User: The target is an IPExxxVDY family protein from Bacteroidota, with this sequence: MKKKNQKLYYQPEPDFHLIGIASHENDYRLSWALNKKLLVNFIRSENLEIKDLKKNSVSFFSVFSTDDEQEDIRLILISNRCDNGFLIEELKNIDYFLRIPGFFDDRVLKELQKKIKELNSVIAVMLIEPQKLASWQKLVF

The starting nanobody is: QVQLVESGGGLVQPGRSLRLSCAASGYPLNRNMWAWYRQAPGKQRELVASIFGRIIIVYADSVKGRFTISRDNGKNTVYLQMNSLKPEDTAVYYCNVPHKGYWGQGTQVTVSS

Modelled complex:
Amino acid sequence: MKKKNQKLYYQPEPDFHLIGIASHENDYRLSWALNKKLLVNFIRSENLEIKDLKKNSVSFFSVFSTDDEQEDIRLILISNRCDNGFLIEELKNIDYFLRIPGFFDDRVLKELQKKIKELNSVIAVMLIEPQKLASWQKLVF
Amino acid sequence: QVQLVESGGGLVQPGRSLRLSCAASGYPLNRNMWAWYRQAPGKQRELVASIFGRIIIVYADSVKGRFTISRDNGKNTVYLQMNSLKPEDTAVYYCNVPHKGYWGQGTQVTVSS
Repeated sequence: MKKKNQKLYYQPEPDFHLIGIASHENDYRLSWALNKKLLVNFIRSENLEIKDLKKNSVSFFSVFSTDDEQEDIRLILISNRCDNGFLIEELKNIDYFLRIPGFFDDRVLKELQKKIKELNSVIAVMLIEPQKLASWQKLVF
Repeated sequence: QVQLVESGGGLVQPGRSLRLSCAASGYPLNRNMWAWYRQAPGKQRELVASIFGRIIIVYADSVKGRFTISRDNGKNTVYLQMNSLKPEDTAVYYCNVPHKGYWGQGTQVTVSS
């Protein structure tokens, strides 16, 4: 008799890279600054909605995505803050996440980090390993 | 189905230039991150250059200032311009789409007196 495969406990690995941005700028101003710096086109998308069923409440986090039909790689800028909380609670010092799909050489991430750091409105930029976050799956939408 | 075909390798003297091409079929280059890797005999593949989006370009320290990655979306082709070639640049050069894991067959570059 074959034992049941444990695939029910399998957790998929994140398929994206993550950059954390500390900034006092609001989401529209930051997205505009990133558009100029990185030569991309972030536009506002539907908010990320997080339901807390125990508290019967809903939190909304702003989302911007690059809308370039000619690019296969789509960048996502996600607020870590809402009116009354955080999306990723273990990273309260991060105001925004930049989600970047795919796997590539970390030197590309370091160059992105360097360019984002050059913005006057950015306090800090951190390369984050999403697999080390307890709730990284909240960033998959 | 995706195919990546490198060309432009060869035997050249030190100090000369070569231009490598990677022609892609079944995969639009304007939608992707691209990389060139190289592998010398008995060594691991190493990143030479990559291009992400329009302005994120990375080079290995050993080639910075001598090599230039570029792309022509109209021809669905990525290029590696290699100037001031040195014997240590001798390797098989591979075109790669990192986020998809696609690789070309490689093109040999030999720099020798």

How does it sit on the target?

Model: Every structure and outcome here is computed, drawn from modelled complexes and assessments of their interfaces rather than from measurement. Numbering runs sequentially along each chain, without an antibody scheme.

The nanobody's CDR2 covers a hydrophobic patch: Phe52 lies against the target's Ile73, Leu75, Ile100, Val108 and Leu112, Ile55 reaches target Leu38 and Leu39, and Ile56 and Val58 follow the target helix spanning Arg107 to Lys115. In CDR1, Asn30 and Arg31 meet the target's acidic loop at Gln70 to Asp72, while Met33 touches target Ile73, Phe104 and Val108. CDR3 rests His99 on target Ile73.

User: What happens on mutating methionine 33 to tryptophan and histidine 99 to leucine?

Model: The pair is predicted to be severely damaging relative to the parent, meaning the best design so far. Both original residues touch target Ile73, and the variant cannot be placed reliably. Tryptophan may be too bulky, but the two mutations cannot be judged separately.

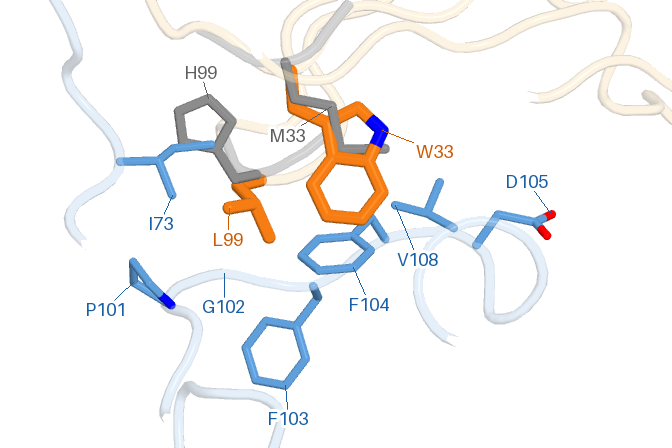
Methionine 33 to tryptophan and histidine 99 to leucine, overlaid on the parent's pose near target Ile73 and Phe104, with old side chains gray, new ones orange and target residues blue. Here and below, any dashes link polar atoms that lie close in one sampled model; a bond that most other predictions lack is treated as absent in the text.

User: And arginine 31 to lysine with methionine 33 to phenylalanine?

Model: These are predicted to be tolerated, with no real gain, so the parent stays. Lys31 forms a salt bridge with target Glu71 but gives up arginine's contact with Asp72. Phe33 keeps target Phe104 and Val108 while losing Ile73. The new charge pairing may offset the lost packing.

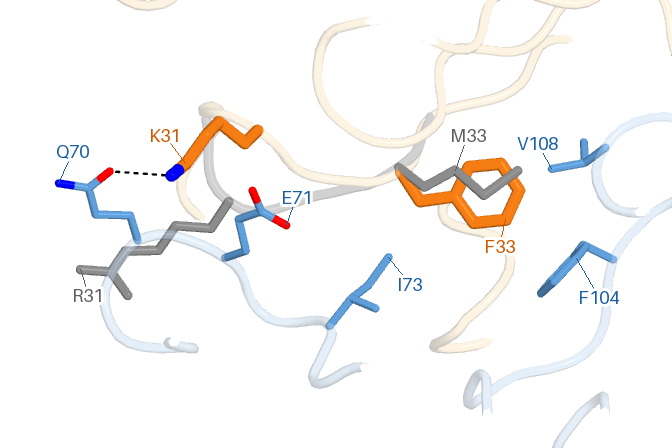
Arginine 31 to lysine and methionine 33 to phenylalanine near target Glu71 and Phe104, with the parent overlaid on the variant's pose.

User: What about tyrosine 27 to leucine and arginine 31 to serine, both in CDR1?

Model: This variant underperforms in silico, and its placement is uncertain. The parent's Tyr27 only grazes target Asp72, whereas Arg31 lies along the acidic loop. Losing that long, positive side chain is a plausible cause, though it is not isolated.

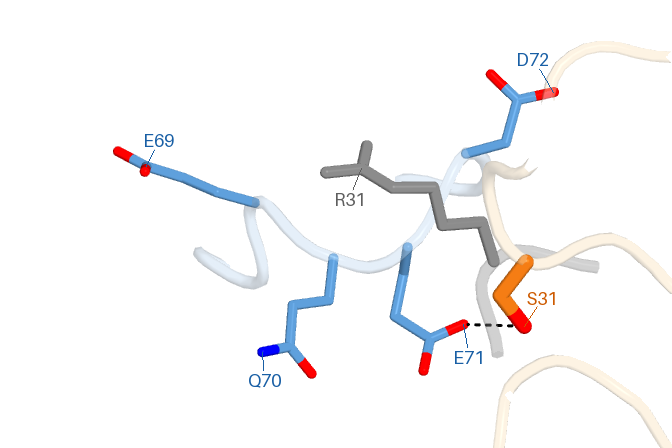
Arginine 31 to serine beside target Gln70, Glu71 and Asp72.

User: How do asparagine 30 to phenylalanine, phenylalanine 52 to aspartate and isoleucine 55 to leucine fare?

Model: Together they are predicted to be highly damaging, and no dependable pose emerges. Phe52 sits amid target Ile73, Leu75 and Val108, where a carboxylate would shed water without finding a charged partner. That is the likeliest problem, although the other mutations also alter contacting residues.

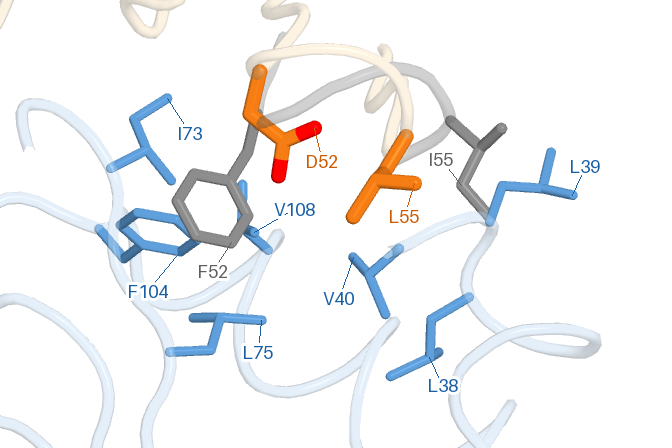
Phenylalanine 52 to aspartate and isoleucine 55 to leucine near target Leu38, Leu39, Ile73 and Leu75.

User: What does proline 98 to arginine do by itself?

Model: It is predicted to be damaging. Pro98, in CDR3, only brushes target Phe103 and Phe104, and the variant has no trustworthy pose, so contacts explain little. Perhaps proline's rigid ring helps shape the loop.

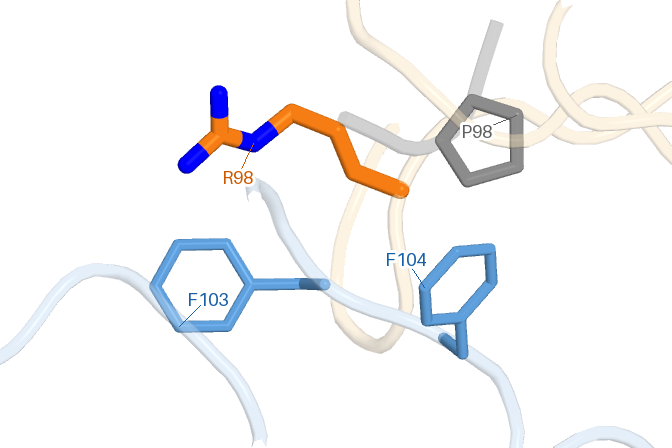
Proline 98 to arginine beside target Phe103 and Phe104.

User: And isoleucine 57 to threonine, in CDR2?

Model: This variant outperforms the parent in silico and replaces it. Either side chain merely skims target Glu111, so the benefit seems indirect. Elsewhere, the binder's Phe52 gains target Phe104 and His99 gains target Phe103, while framework Leu47 leaves target Asp105.

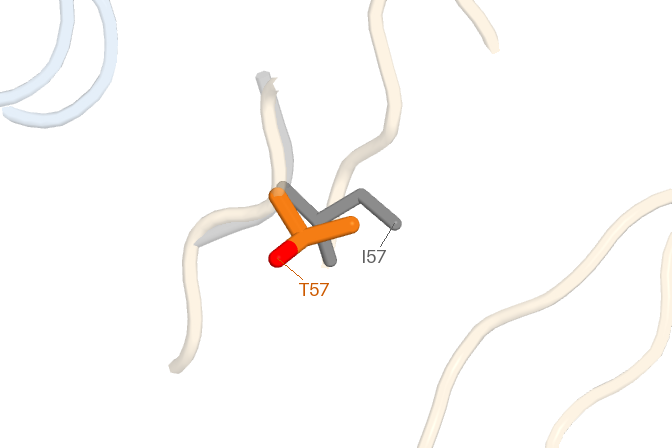
Isoleucine 57 to threonine, with no target residue near enough to draw.

User: What comes of isoleucine 55 to tryptophan, histidine 99 to phenylalanine and lysine 100 to arginine?

Model: The variant underperforms badly in silico and lacks a reliable pose. In the parent, Ile55 meets target Leu38 and Leu39, His99 touches target Asp72, Ile73 and Phe103, and Lys100 forms a salt bridge with that same aspartate. Arginine preserves the charge, which makes the new aromatic rings the more natural suspects.

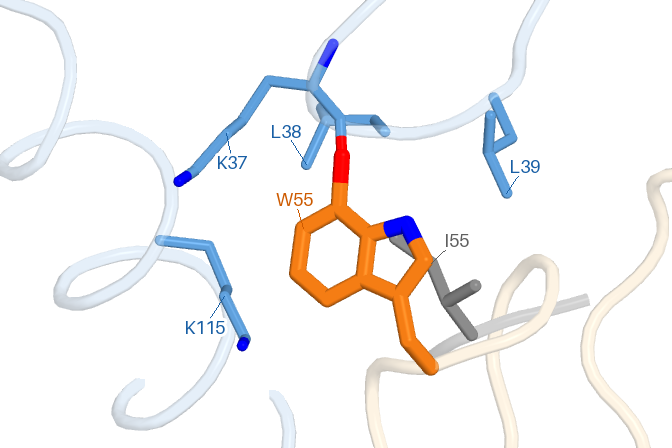
Isoleucine 55 to tryptophan near target Leu38, Leu39 and Lys115.

User: How about arginine 31 to tyrosine with isoleucine 55 to valine?

Model: This combination is predicted to be strongly advantageous and becomes the parent. Val55 holds target Leu38 and Leu39 with one carbon fewer. Arg31 is only at the fringe of the acidic loop by this stage, and Tyr31 makes no consistent contact. The binder's Met33 even loses target Val108, so the contacts do not explain the gain.

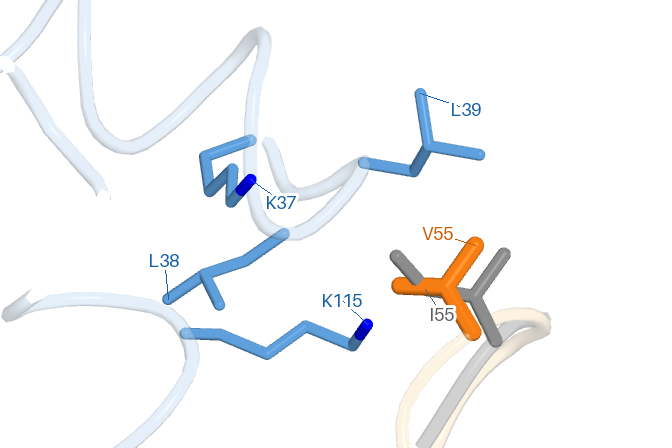
Isoleucine 55 to valine near target Leu38, Leu39 and Lys115.

User: And valine 55 to leucine with threonine 57 to serine?

Model: The effect is predicted to be very damaging. Leu55 keeps target Leu39 but loses Leu38, and Ser57 lacks threonine's faint contact with target Glu111. Valine and isoleucine both branch next to the backbone, a shape that may fit these two target leucines better.

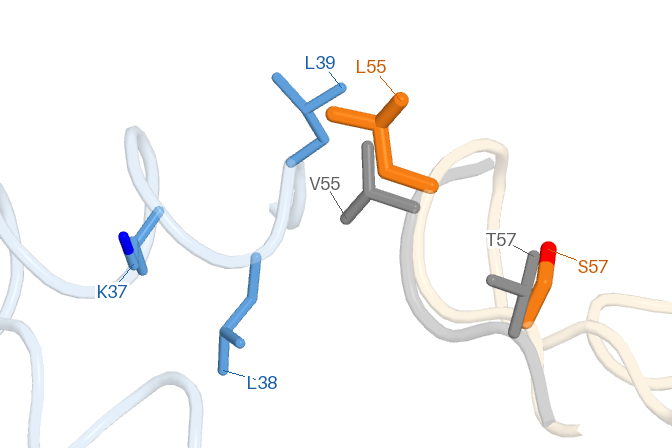
Valine 55 to leucine and threonine 57 to serine, with target Lys37, Leu38 and Leu39.

User: What about histidine 99 to valine alone?

Model: It underperforms by a wide margin in silico. His99 lies against target Ile73 and Phe103, whereas Val99 meets target Pro101 and Gly102. The binder's Phe52 also loses target Ile73 and Phe104, suggesting that this CDR3 mutation disturbs the central packing, despite some new contacts elsewhere.

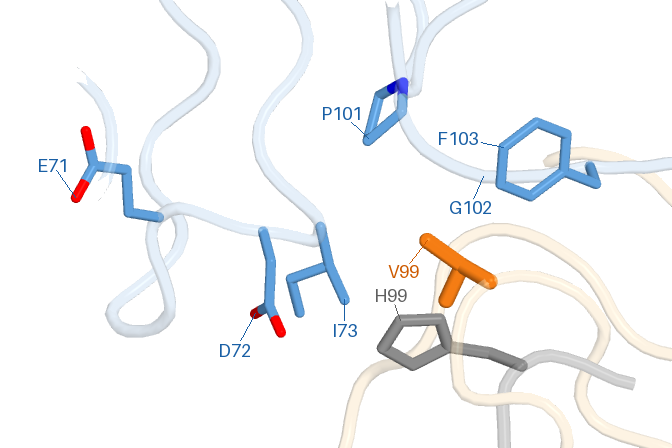
Histidine 99 to valine near target Ile73, Pro101, Gly102 and Phe103.

User: What happens with methionine 33 to leucine and histidine 99 to asparagine?

Model: The pair is predicted to be advantageous, and both are carried forward. Leu33 retains target Ile73 and Phe104 but drops Phe103, while Asn99 only grazes histidine's former partners. The gain may come from CDR1 settling against the acidic loop: Asn30 adds a hydrogen bond from its backbone to that of target Gln70, Tyr31 meets target Asp72, and Asn32 meets target Ile73.

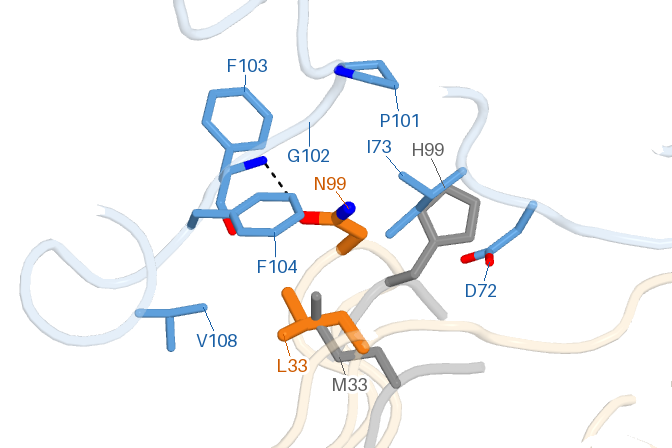
Methionine 33 to leucine and histidine 99 to asparagine near target Ile73, Phe103 and Phe104.

User: And asparagine 32 to arginine with leucine 33 to isoleucine?

Model: In silico, this variant underperforms. Asn32 hydrogen-bonds to target Glu71 and, through its own backbone, to Asp72. Arg32 trades these for a salt bridge with target Asp68 and a bond to the backbone of target Ile73. Ile33 loses that isoleucine, and Asn30 loses its backbone bond to target Gln70. The salt bridge apparently cannot repay the disrupted fit.

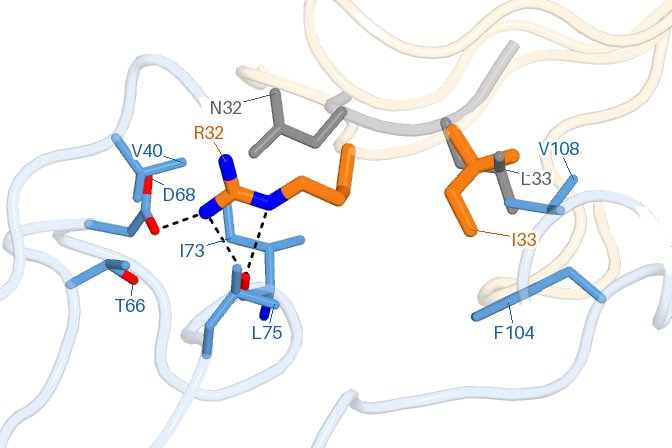
Asparagine 32 to arginine and leucine 33 to isoleucine near target Asp68, Ile73 and Phe104.

User: What if asparagine 32 to arginine comes with asparagine 30 to glycine?

Model: That is also predicted to be damaging. Arg32 and Lys100 both form salt bridges with target Asp72, but Gly30 has no stable contact, whereas Asn30 bonds to the backbone of target Gln70 and Asp72. Glycine could make such bonds in principle, so added flexibility or the neighbouring arginine may displace the loop.

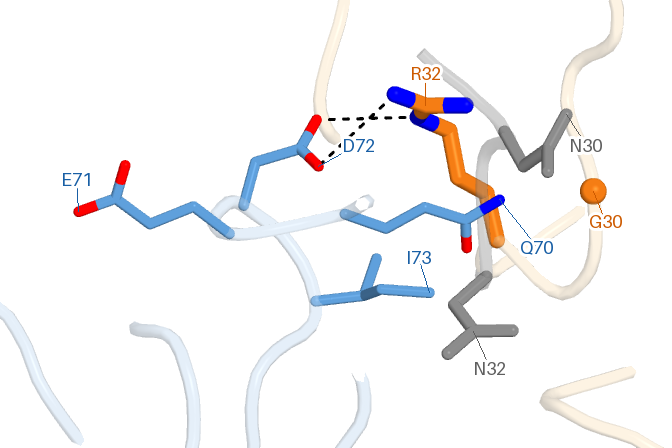
Asparagine 30 to glycine and asparagine 32 to arginine along target Gln70 to Ile73.

User: How do tyrosine 31 to serine and isoleucine 56 to phenylalanine fare?

Model: They underperform heavily in silico. Ser31 forfeits tyrosine's packing against target Asp72, and CDR1 loses backbone bonds to target Gln70 and Asp72. Phe56 keeps isoleucine's helix contacts and reaches target Leu38, but the binder's Val55 loses that leucine, so the ring may simply displace its neighbour.

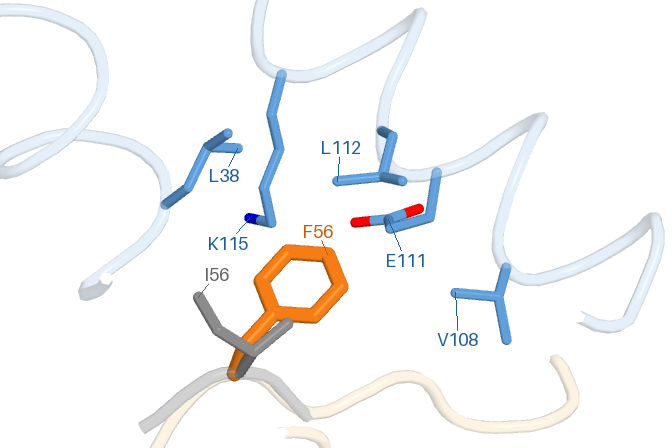
Isoleucine 56 to phenylalanine near target Leu38, Glu111, Leu112 and Lys115, with the parent overlaid on the variant's pose.

User: What about glycine 53 to leucine, arginine 54 to leucine and isoleucine 56 to valine?

Model: This CDR2 variant outperforms in silico and becomes the parent. Gly53 offers no lasting contact, whereas Leu53 lies against target Leu38, Val40 and Leu75. Leu54 keeps arginine's contact with target Leu39. Val56 retains target Glu111 and Leu112, leaving Lys115 to the binder's Val55. Covering more hydrophobic surface is a plausible reason, though no mutation can be credited alone.

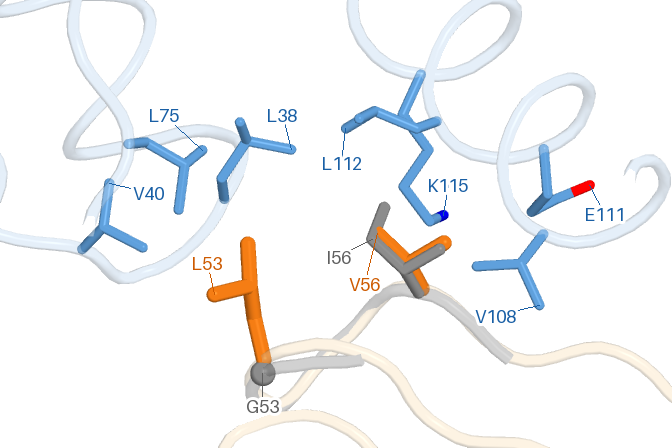
Glycine 53 to leucine and isoleucine 56 to valine near target Leu38, Val40, Leu75 and Leu112.

User: What does asparagine 32 to tyrosine do?

Model: It is predicted to be damaging. Asn32 hydrogen-bonds with target Glu71, Asp72 and Ile73, while Tyr32 bonds only to the aspartate and leans on the isoleucine. The binder's Asn30 also loses its backbone bonds to target Gln70 and Asp72. As with arginine, a larger residue seems to upset the close pairing of the loops.

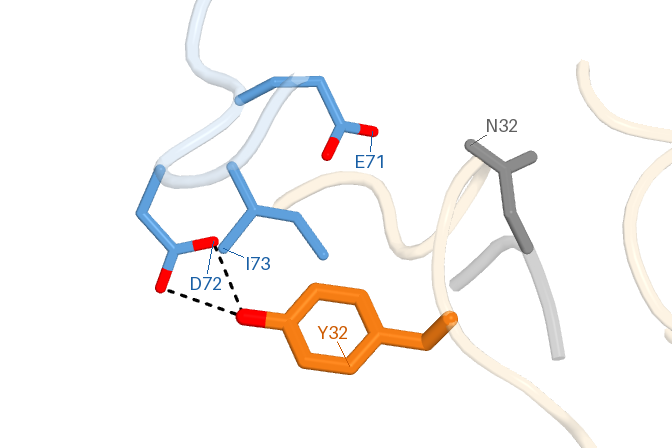
Asparagine 32 to tyrosine beside target Glu71, Asp72 and Ile73.

User: And valine 56 to isoleucine with valine 58 to glutamate?

Model: These are predicted to be severely damaging. Ile56 adds contacts with target Val108 and Lys115. Glu58 still touches target Arg107 and Val108 but brings negative charge near target Glu111, and Asn30 again loses its backbone pairing. Since earlier parents carry Ile56, charge repulsion is the more probable cause.

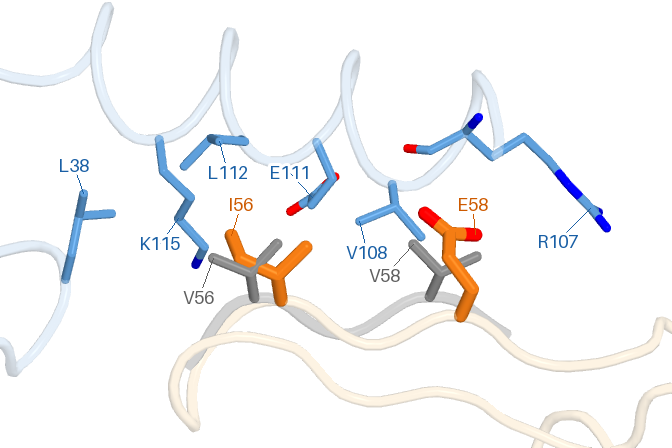
Valine 56 to isoleucine and valine 58 to glutamate near target Arg107, Val108, Glu111 and Lys115.

User: Which design is best overall?

Model: The current parent, which far outperforms the starting design in silico and has a confidently predicted interface. It carries Tyr31, Leu33, Leu53, Leu54, Val55, Val56, Thr57 and Asn99, and reads: QVQLVESGGGLVQPGRSLRLSCAASGYPLNYNLWAWYRQAPGKQRELVASIFLLVVTVYADSVKGRFTISRDNGKNTVYLQMNSLKPEDTAVYYCNVPNKGYWGQGTQVTVSS

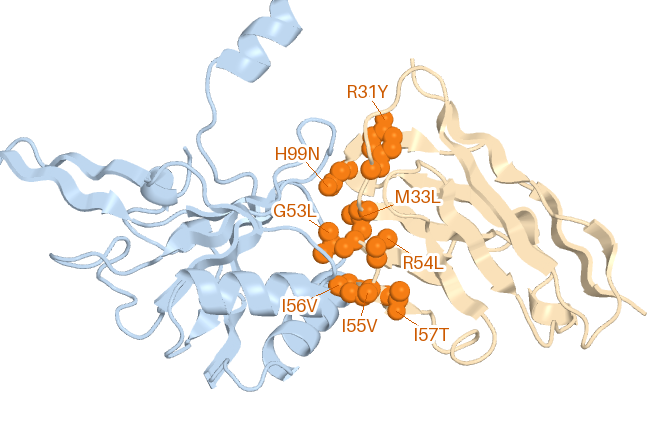
The whole final complex, with the target pale blue, the binder pale orange and side chains that differ from the start as orange spheres.

User: What does this target want from a binder?

Model: The predictions favor a hydrophobic CDR2. Phe52 sits centrally against target Ile73, Leu75, Phe104, Val108 and Leu112, leucines at 53 and 54 and a compact valine at 55 cover target Leu38 to Val40, and valines at 56 and 58 follow the target helix. Threonine at 57 is favored despite making little contact.

At the target's acidic loop, they favor backbone pairing through Asn30 and hydrogen bonds from a small, polar Asn32 over added salt bridges. Alongside, Tyr31 rests on target Asp72 and Leu33 on target Phe104. In CDR3, they favor keeping Pro98 and a polar residue at 99, where asparagine bonds to the backbone of target Phe103.

They disfavor acidic residues at binder positions 52 and 58, large ones at 32, serine at 31, leucine or tryptophan at 55, and hydrophobic replacements at 99. Many of these mutations appear only in combination, so the evidence is firmest at 32, 57, 98 and 99, where single mutations isolate the predicted effect.